# Side-chain chemistry at a minibinder interface with an Uhrbacteria host attachment protein

The site on the host attachment protein from Candidatus Uhrbacteria mixes acidic and basic side chains with a few exposed hydrophobic ones, spread over strands, loops and the end of a helix. A binder must cover the nonpolar patches while compensating for the water it strips from nearby charges.

Target sequence: MQISDHYLAYKEKTLLVVTNNELAKIYSVFERDVEELRTLKVKSAKPDERAGGTANSAPPDLDEVKKHDRLELYKSLNKLLFKLIKEDYKKIIICVPEAHKNEIVEEMHQDVKKLIGENVVPKNLASLPLDQMMRILQESKA

Starting minibinder, 90 residues: GEEEIERALRRAAREILKLPDAERVKFRFQNLLRRAEEMSDEEKEAAARRFAAANGMPPEVAEIVGEALGKAAGRVELFVELFKEEKAKQ

Predicted structure:
Amino acid sequence: MQISDHYLAYKEKTLLVVTNNELAKIYSVFERDVEELRTLKVKSAKPDERAGGTANSAPPDLDEVKKHDRLELYKSLNKLLFKLIKEDYKKIIICVPEAHKNEIVEEMHQDVKKLIGENVVPKNLASLPLDQMMRILQESKA
Amino acid sequence: GEEEIERALRRAAREILKLPDAERVKFRFQNLLRRAEEMSDEEKEAAARRFAAANGMPPEVAEIVGEALGKAAGRVELFVELFKEEKAKQ
């Protein structure tokens, strides 16, 4: 994939991470070259019936299930990013829904955090094509 | 063994370093080396020829690229280290 000439090129090798609550897409970016490395997904876990509880108990709180799934996604992301940063990347950009911007960073190893720095974009870009993603990233740098 | 893996990667690094756009070609090779873990031997050979052609490398360099993909698929961190060492020798 290539970044269009309408957008700025990336002068440093960059990991671009685009997340929502259910997945994270990881891109490797340098100059105008873009490679999608991985998509991490929350496993579609059926709502777990709490073994040992009563048959008439209320179902699990959906917000707690969503939080658990999100934290598991971030842990998987951290493991992958920690491995990838050994490949001479200078910067990580995290796109994440505003509500979870602190939570995702808290799950990261300190060496990963160093490369993230202030590069947290509090937007869900996970469903966008590359050109739209790049446009929003350039507009959001302020 | 590991010595053969390192030798293959160093040969590829030296060929990349001959290019005016070596850092961009290094980036492309890193990504190819990662993808190679999921390739058959035939896919690796074809990818090596395409890589050499796309980056202005002589046809004989496709064999060097192919050997690196065959012996060192997925060894991106090792390649990055060896590339730095080869670059420092210039």

All structures and binding outcomes here are computed by a model, and none is measured. The binder meets the target through helices 2 and 5. Each mutant is compared with the parent sequence, meaning the best design at that point. Target residues are always labelled as such, and all others belong to the binder.

## Helix 2 and its neighbors

The first mutant combines R34F and R35E. In the parent sequence, R34 lies against target L37 and forms a salt bridge with target E87, while R35 pairs with target E35. Predicted affinity is about unchanged, and the parent sequence is kept. F34 touches target L37, R38 and L84, and the new glutamate pairs with target R38, so fresh contacts may offset the lost ones.

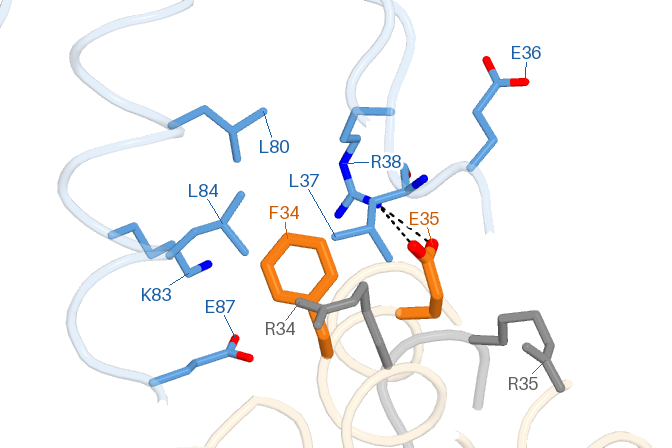
R34F and R35E, with old side chains in gray, new ones in orange, and target residues including L37, R38, L84 and E87 in blue. The close-ups each come from a single predicted structure, whose polar contacts are dashed; only those that persist from model to model count as bonds in the text.

Q30L and K84N replace a hydrogen bond partner of target K13 and a salt bridge partner of target D88. The mutant scores below the parent sequence. The model cannot place it reliably, but leucine's side chain cannot hydrogen bond and asparagine has no charge, so either loss could matter.

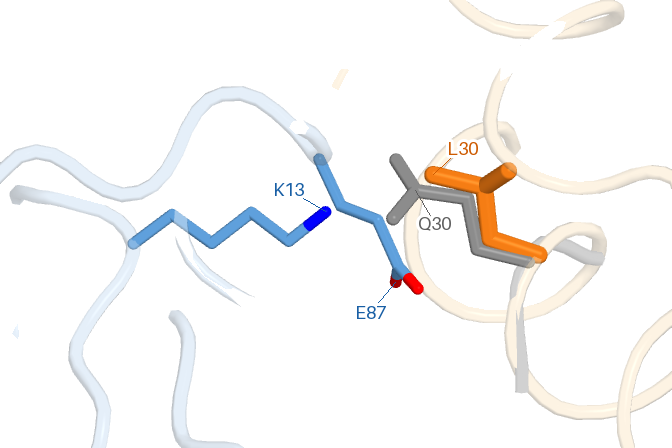
Q30L beside target K13 and E87.

E23D shortens a side chain resting on target F30, and R24K alters one that only grazes target F30 and D33. Together they are expected to reduce affinity. D23 hardly reaches target K13 and F30, K24 remains peripheral, and R34 leaves target L37. Both charges are conserved, which suggests that reach matters.

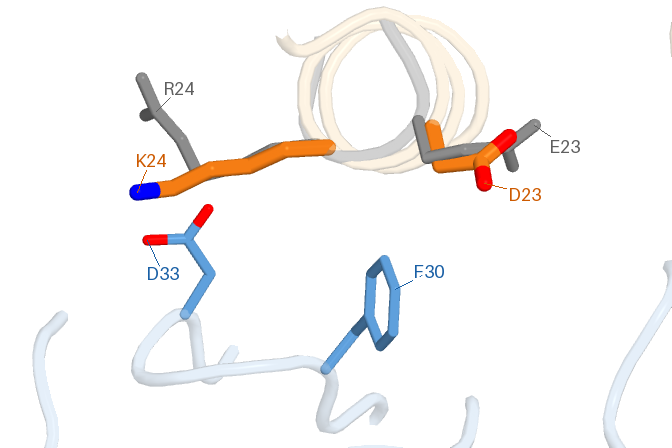
E23D and R24K near target F30 and D33.

R28K and R35Y change the arginines paired with target D33 and E35, respectively. The calculation disfavors this mutant and gives no dependable arrangement of the complex. Lysine may fail to reproduce arginine's broad hydrogen bonding, and tyrosine cannot supply its charge, but the effects are not separated.

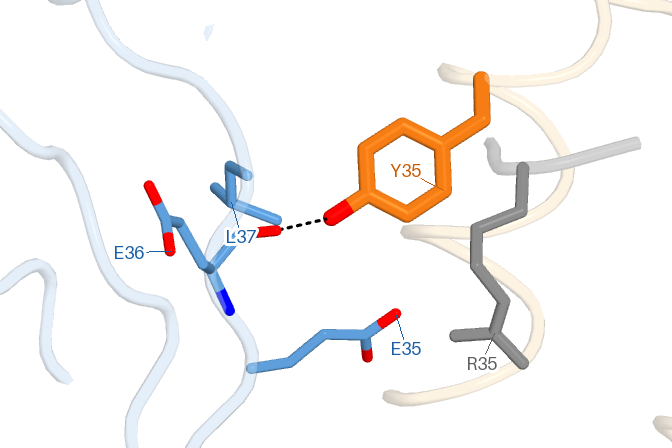
R35Y beside target E35, E36 and L37.

K26F replaces a lysine paired with target D88, while F27Y adds a hydroxyl to a ring nestled among target K13, S28, V29, F30 and D33. By the model, the mutant is far less likely to bind. Its placement is uncertain, although a hydroxyl could plausibly be hard to accommodate in such close surroundings.

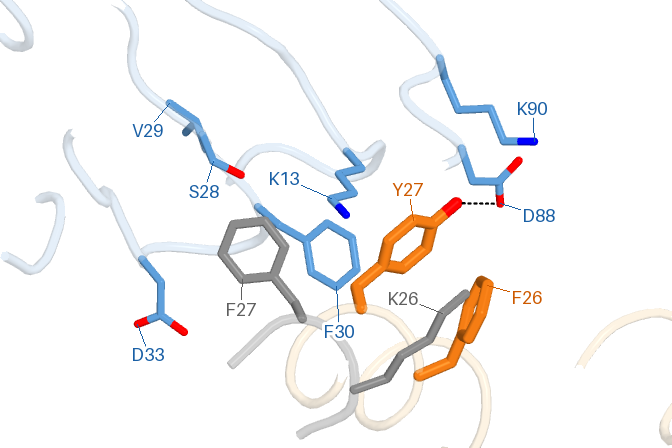
K26F and F27Y with target K13, S28, V29, F30, D33 and D88.

## The scaffold behind the binding face

D21N, in a loop, and I64V, in helix 4, alter residues with no stable target contact. The mutant scores above the parent sequence, and both edits are carried forward. Neither new residue engages the target, but R24 now touches target E31 and pairs with target D33. Removing a nearby negative charge may free that arginine, though I64V could also contribute.

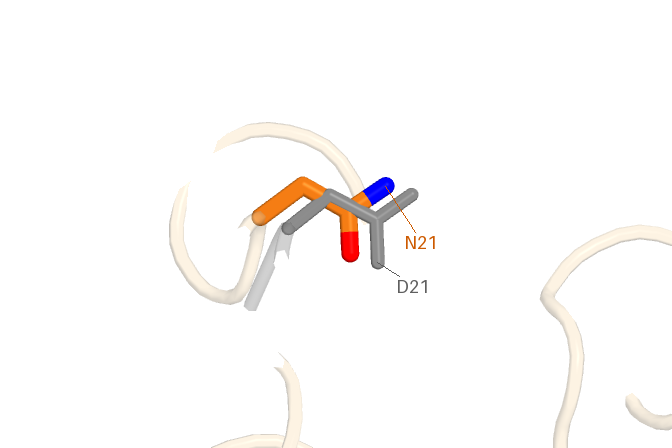
D21N, with no target residue close enough to draw.

A53R in helix 3 and K87E in helix 5 also change positions without lasting target contacts. The pair is expected to enhance affinity and joins the parent sequence. Both residues stay off the interface, while Q30 settles against target K13 and K26 loses its salt bridge to target D88. These shifts do not clearly explain the gain.

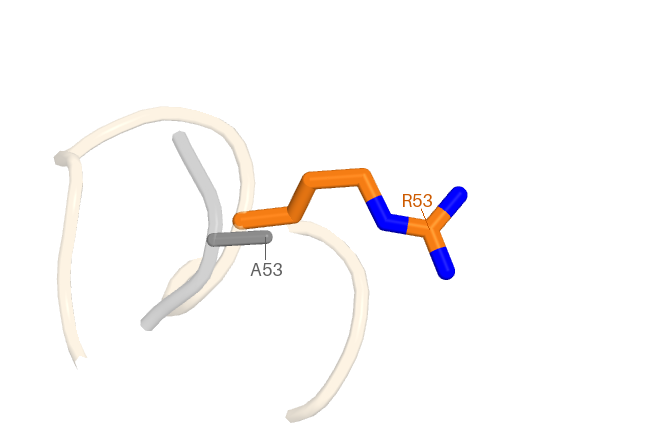
A53R, with no target residue in range.

G66Y in helix 4 and E81R in helix 5 replace two more residues that lack a regular partner on the target. The calculation has no clear preference, so the edits are not retained. Neither new side chain engages the target, and N31 loses a hydrogen bond to target S28 at no evident cost.

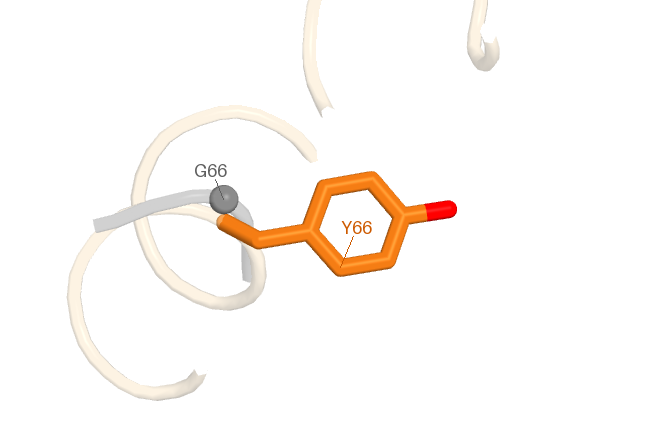
G66Y, with no target residue nearby.

## Contacts along the target strands and helix end

R34V removes the arginine spanning target L37 and E87, and E77I changes a neighbor of target K86. The mutant is less likely to bind, by the model. V34 touches target L37 and L84, and I77 stays against target K86, but the R34 salt bridge and the hydrogen bond from Q30 to target K13 disappear. The added nonpolar contact apparently falls short of replacing them.

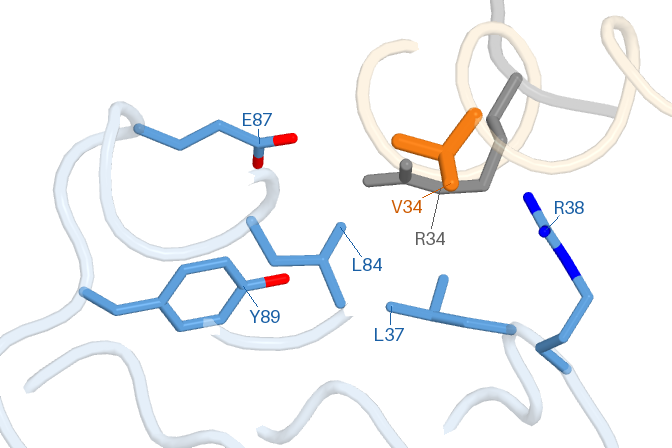
R34V among target L37, R38, L84, E87 and Y89.

N31Y and R35K change two neighbors of target E35: N31 also hydrogen bonds to target S28, and R35 supplies a salt bridge. This mutant scores far below the parent sequence. Y31 lies against target E35 and L37, while K35 holds no persistent contact. A bulky ring may be a poor exchange for these polar interactions.

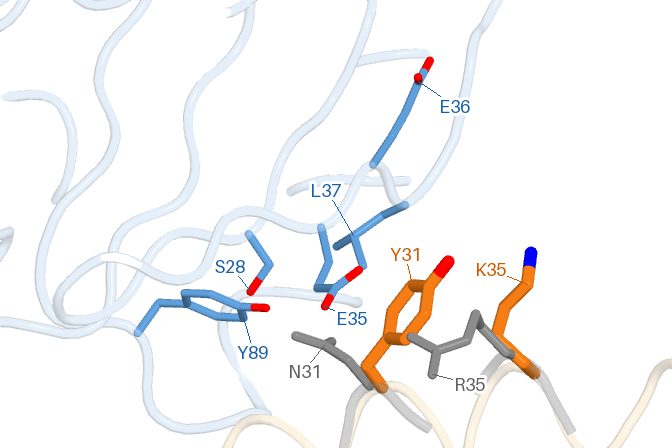
N31Y and R35K with target S28, E35 and L37.

R24Q alters an arginine that contacts target Q2 and E31 and pairs with target D33, and V76R alters a valine against target E87. Affinity is expected to fall. Q24 hydrogen bonds to target D33 without a charge pair. R76 forms a salt bridge to target E87 as R34 loses its own, suggesting that the arginines compete for one carboxylate.

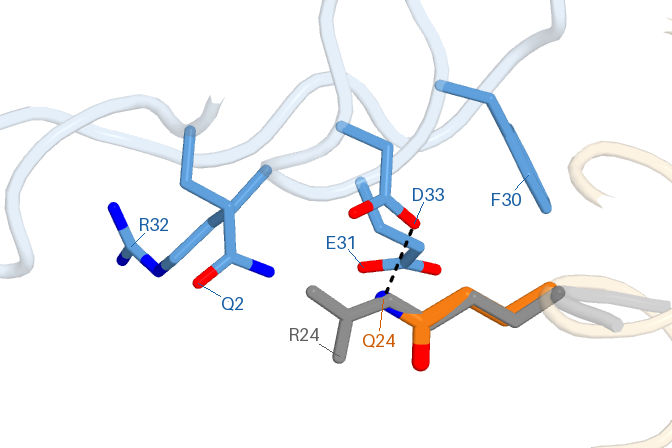
R24Q near target Q2, E31 and D33.

## Supporting positions in helices 3 and 5

A54E and F83M change residues that make no sustained contact with the target. The calculation favors the mutant, which becomes the parent sequence. E54 and M83 likewise stay clear, but Q30 gains a hydrogen bond to target Y89 while N31 loses one to target S28. A small adjustment of helix packing is possible, and neither edit can be credited alone.

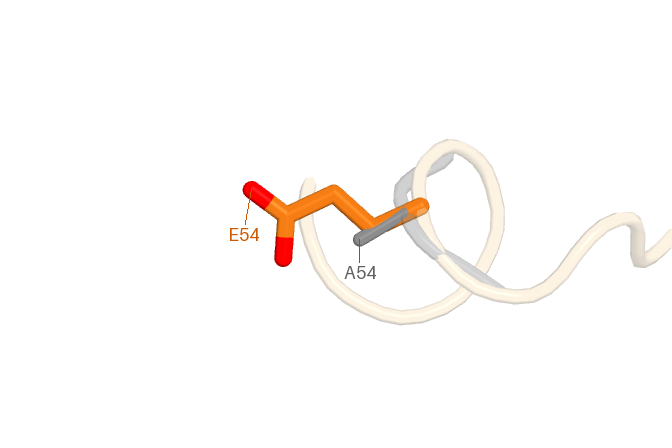
A54E, with no target residue near enough to show.

## The central face and its charged rim

E23I changes the residue on target F30, and N31Y the residue on target E35. Together they are expected to reduce affinity sharply. I23 keeps its contact and Y31 extends to target L37, but R24 loses close packing with target E31 and D33, as does F27 with target S28. A second large loss involving N31Y points toward the tyrosine without isolating it.

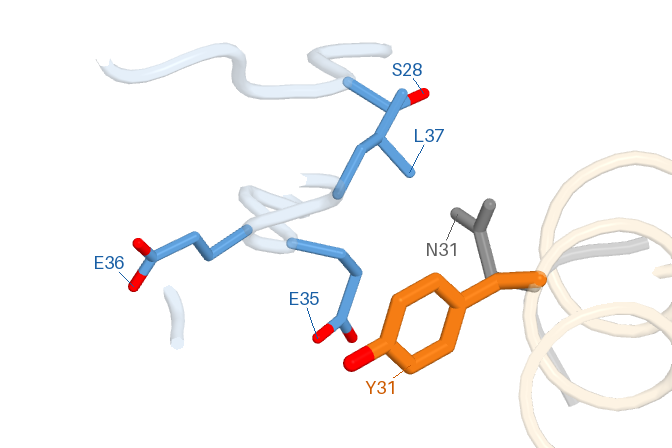
N31Y beside target S28, E35, E36 and L37.

Q30E puts a charge on the hydrogen bond partner of target K13 and Y89, and V80A trims a residue against target E87. The mutant is strongly disfavored by the calculation. E30 pairs with target K13 but lacks the bond to target Y89, while A80 still touches target E87. A carboxylate near target E87 and D88 may be costly, and alanine offers less packing surface.

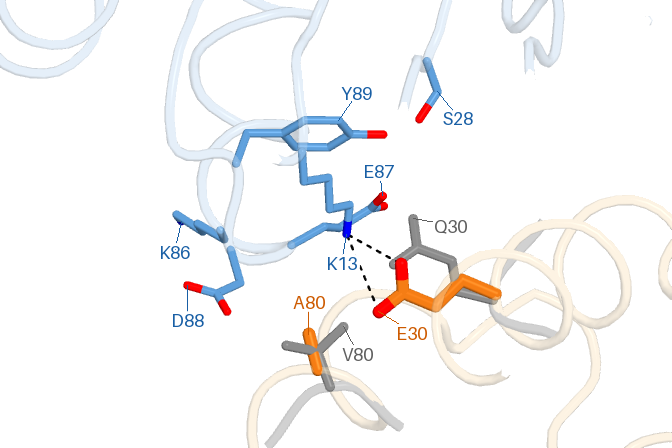
Q30E and V80A with target K13, E87, D88 and Y89.

R28F and R35A replace the salt bridge partners of target D33 and E35. By the model, binding becomes much less likely. No trustworthy complex emerges, perhaps because nonpolar side chains leave this acidic stretch without compensating charge.

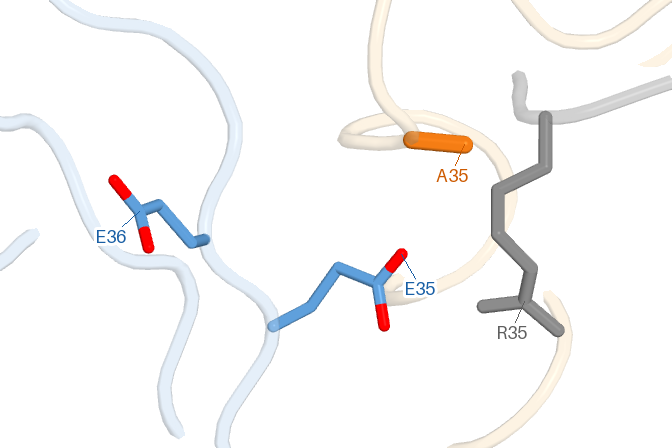
R35A, laid onto the earlier design's pose, near target E35 and E36.

R24W and E77W put tryptophans in place of the arginine at target E31 and D33 and the glutamate at target K86. The result scores far below the parent sequence. Its contacts cannot be assigned with confidence, but lost charge pairing at position 24 and added bulk are both plausible causes.

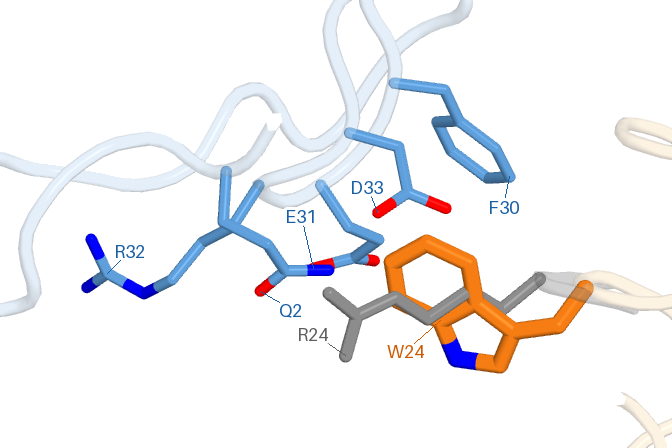
R24W with target Q2, F30, E31, R32 and D33.

R24H and R34D change the arginines that pair with target D33 and E87, respectively. A large drop in affinity is expected. H24 retains only target E31, while D34 hydrogen bonds with target R38 through a backbone contact and sits near target E87. Losing both salt bridges and bringing like charges together probably accounts for the drop.

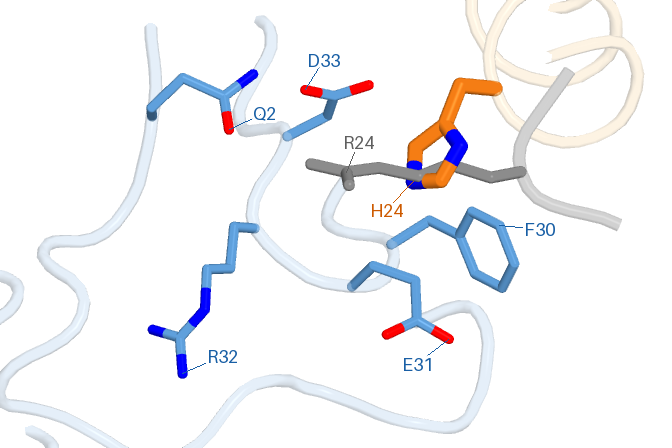
R24H near target Q2, F30, E31, R32 and D33.

N31K lengthens the residue against target E35, and E77Q neutralizes the one against target K86. The calculation heavily disfavors the pair. Both contacts persist, but R24 switches its salt bridge from target D33 to target E31, R34 gains one to target E35, and Q30 packs less closely with target K13. The longer lysine may unsettle the surrounding polar network.

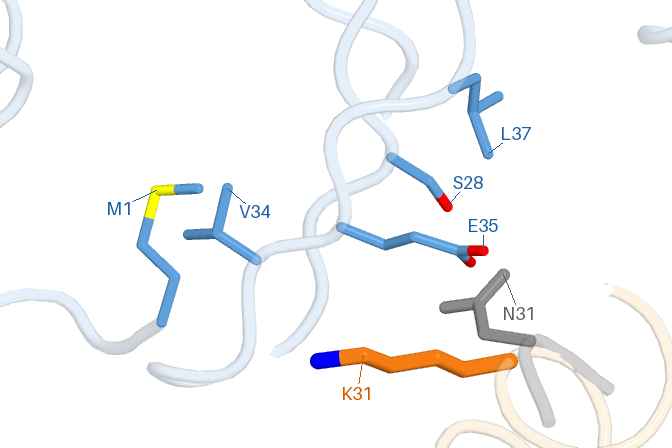
N31K among target S28, V34, E35 and L37.

F27Q replaces the ring enclosed by target K13, S28, V29, F30 and D33, while K84M replaces the lysine paired with target D88. The mutant is far less likely to bind, by the model, and its position on the target is unresolved. Glutamine probably cannot reproduce the ring's packing, and methionine cannot form the salt bridge.

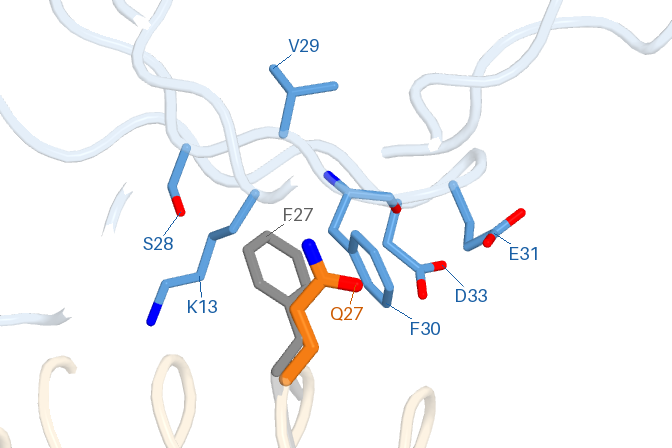
F27Q, laid onto the earlier design's pose, with target K13, S28, V29, F30 and D33.

## The assembled interface

The best design carries D21N, A53R, A54E, I64V, F83M and K87E. It scores far above the starting design, and its interface is predicted with confidence.

Final sequence: GEEEIERALRRAAREILKLPNAERVKFRFQNLLRRAEEMSDEEKEAAARRFARENGMPPEVAEVVGEALGKAAGRVELFVELMKEEEAKQ

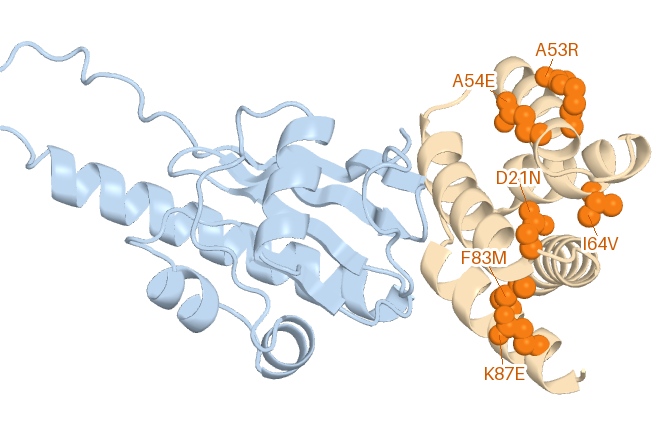
The final complex, with the target in pale blue, the binder in pale orange, and side chains that differ from the start as orange spheres.

The predictions favor a helix 2 that sets a phenylalanine at position 27 against target S28, V29 and F30, surrounded by well-matched polar residues. Arginines at 24 and 28 pair with target D33, glutamate at 23 reaches target F30, neutral glutamine at 30 links target K13 and Y89, and compact asparagine at 31 fits beside target E35. Arginines at 34 and 35 pair with target E87 and E35, although phenylalanine and glutamate together are an equally rated alternative. On helix 5, V76 and V80 cover target E87, E77 meets target K86, and K84 pairs with target D88.

The model disfavors mutants that enlarge position 31, make position 27 more polar, put an acid at 30 or 34, or replace the arginines facing target D33. Because the edits come in pairs, these preferences for individual positions remain inferences. Every retained edit lies outside the stable contacts, so the predictions favor preserving this binding face and tuning the scaffold that presents it.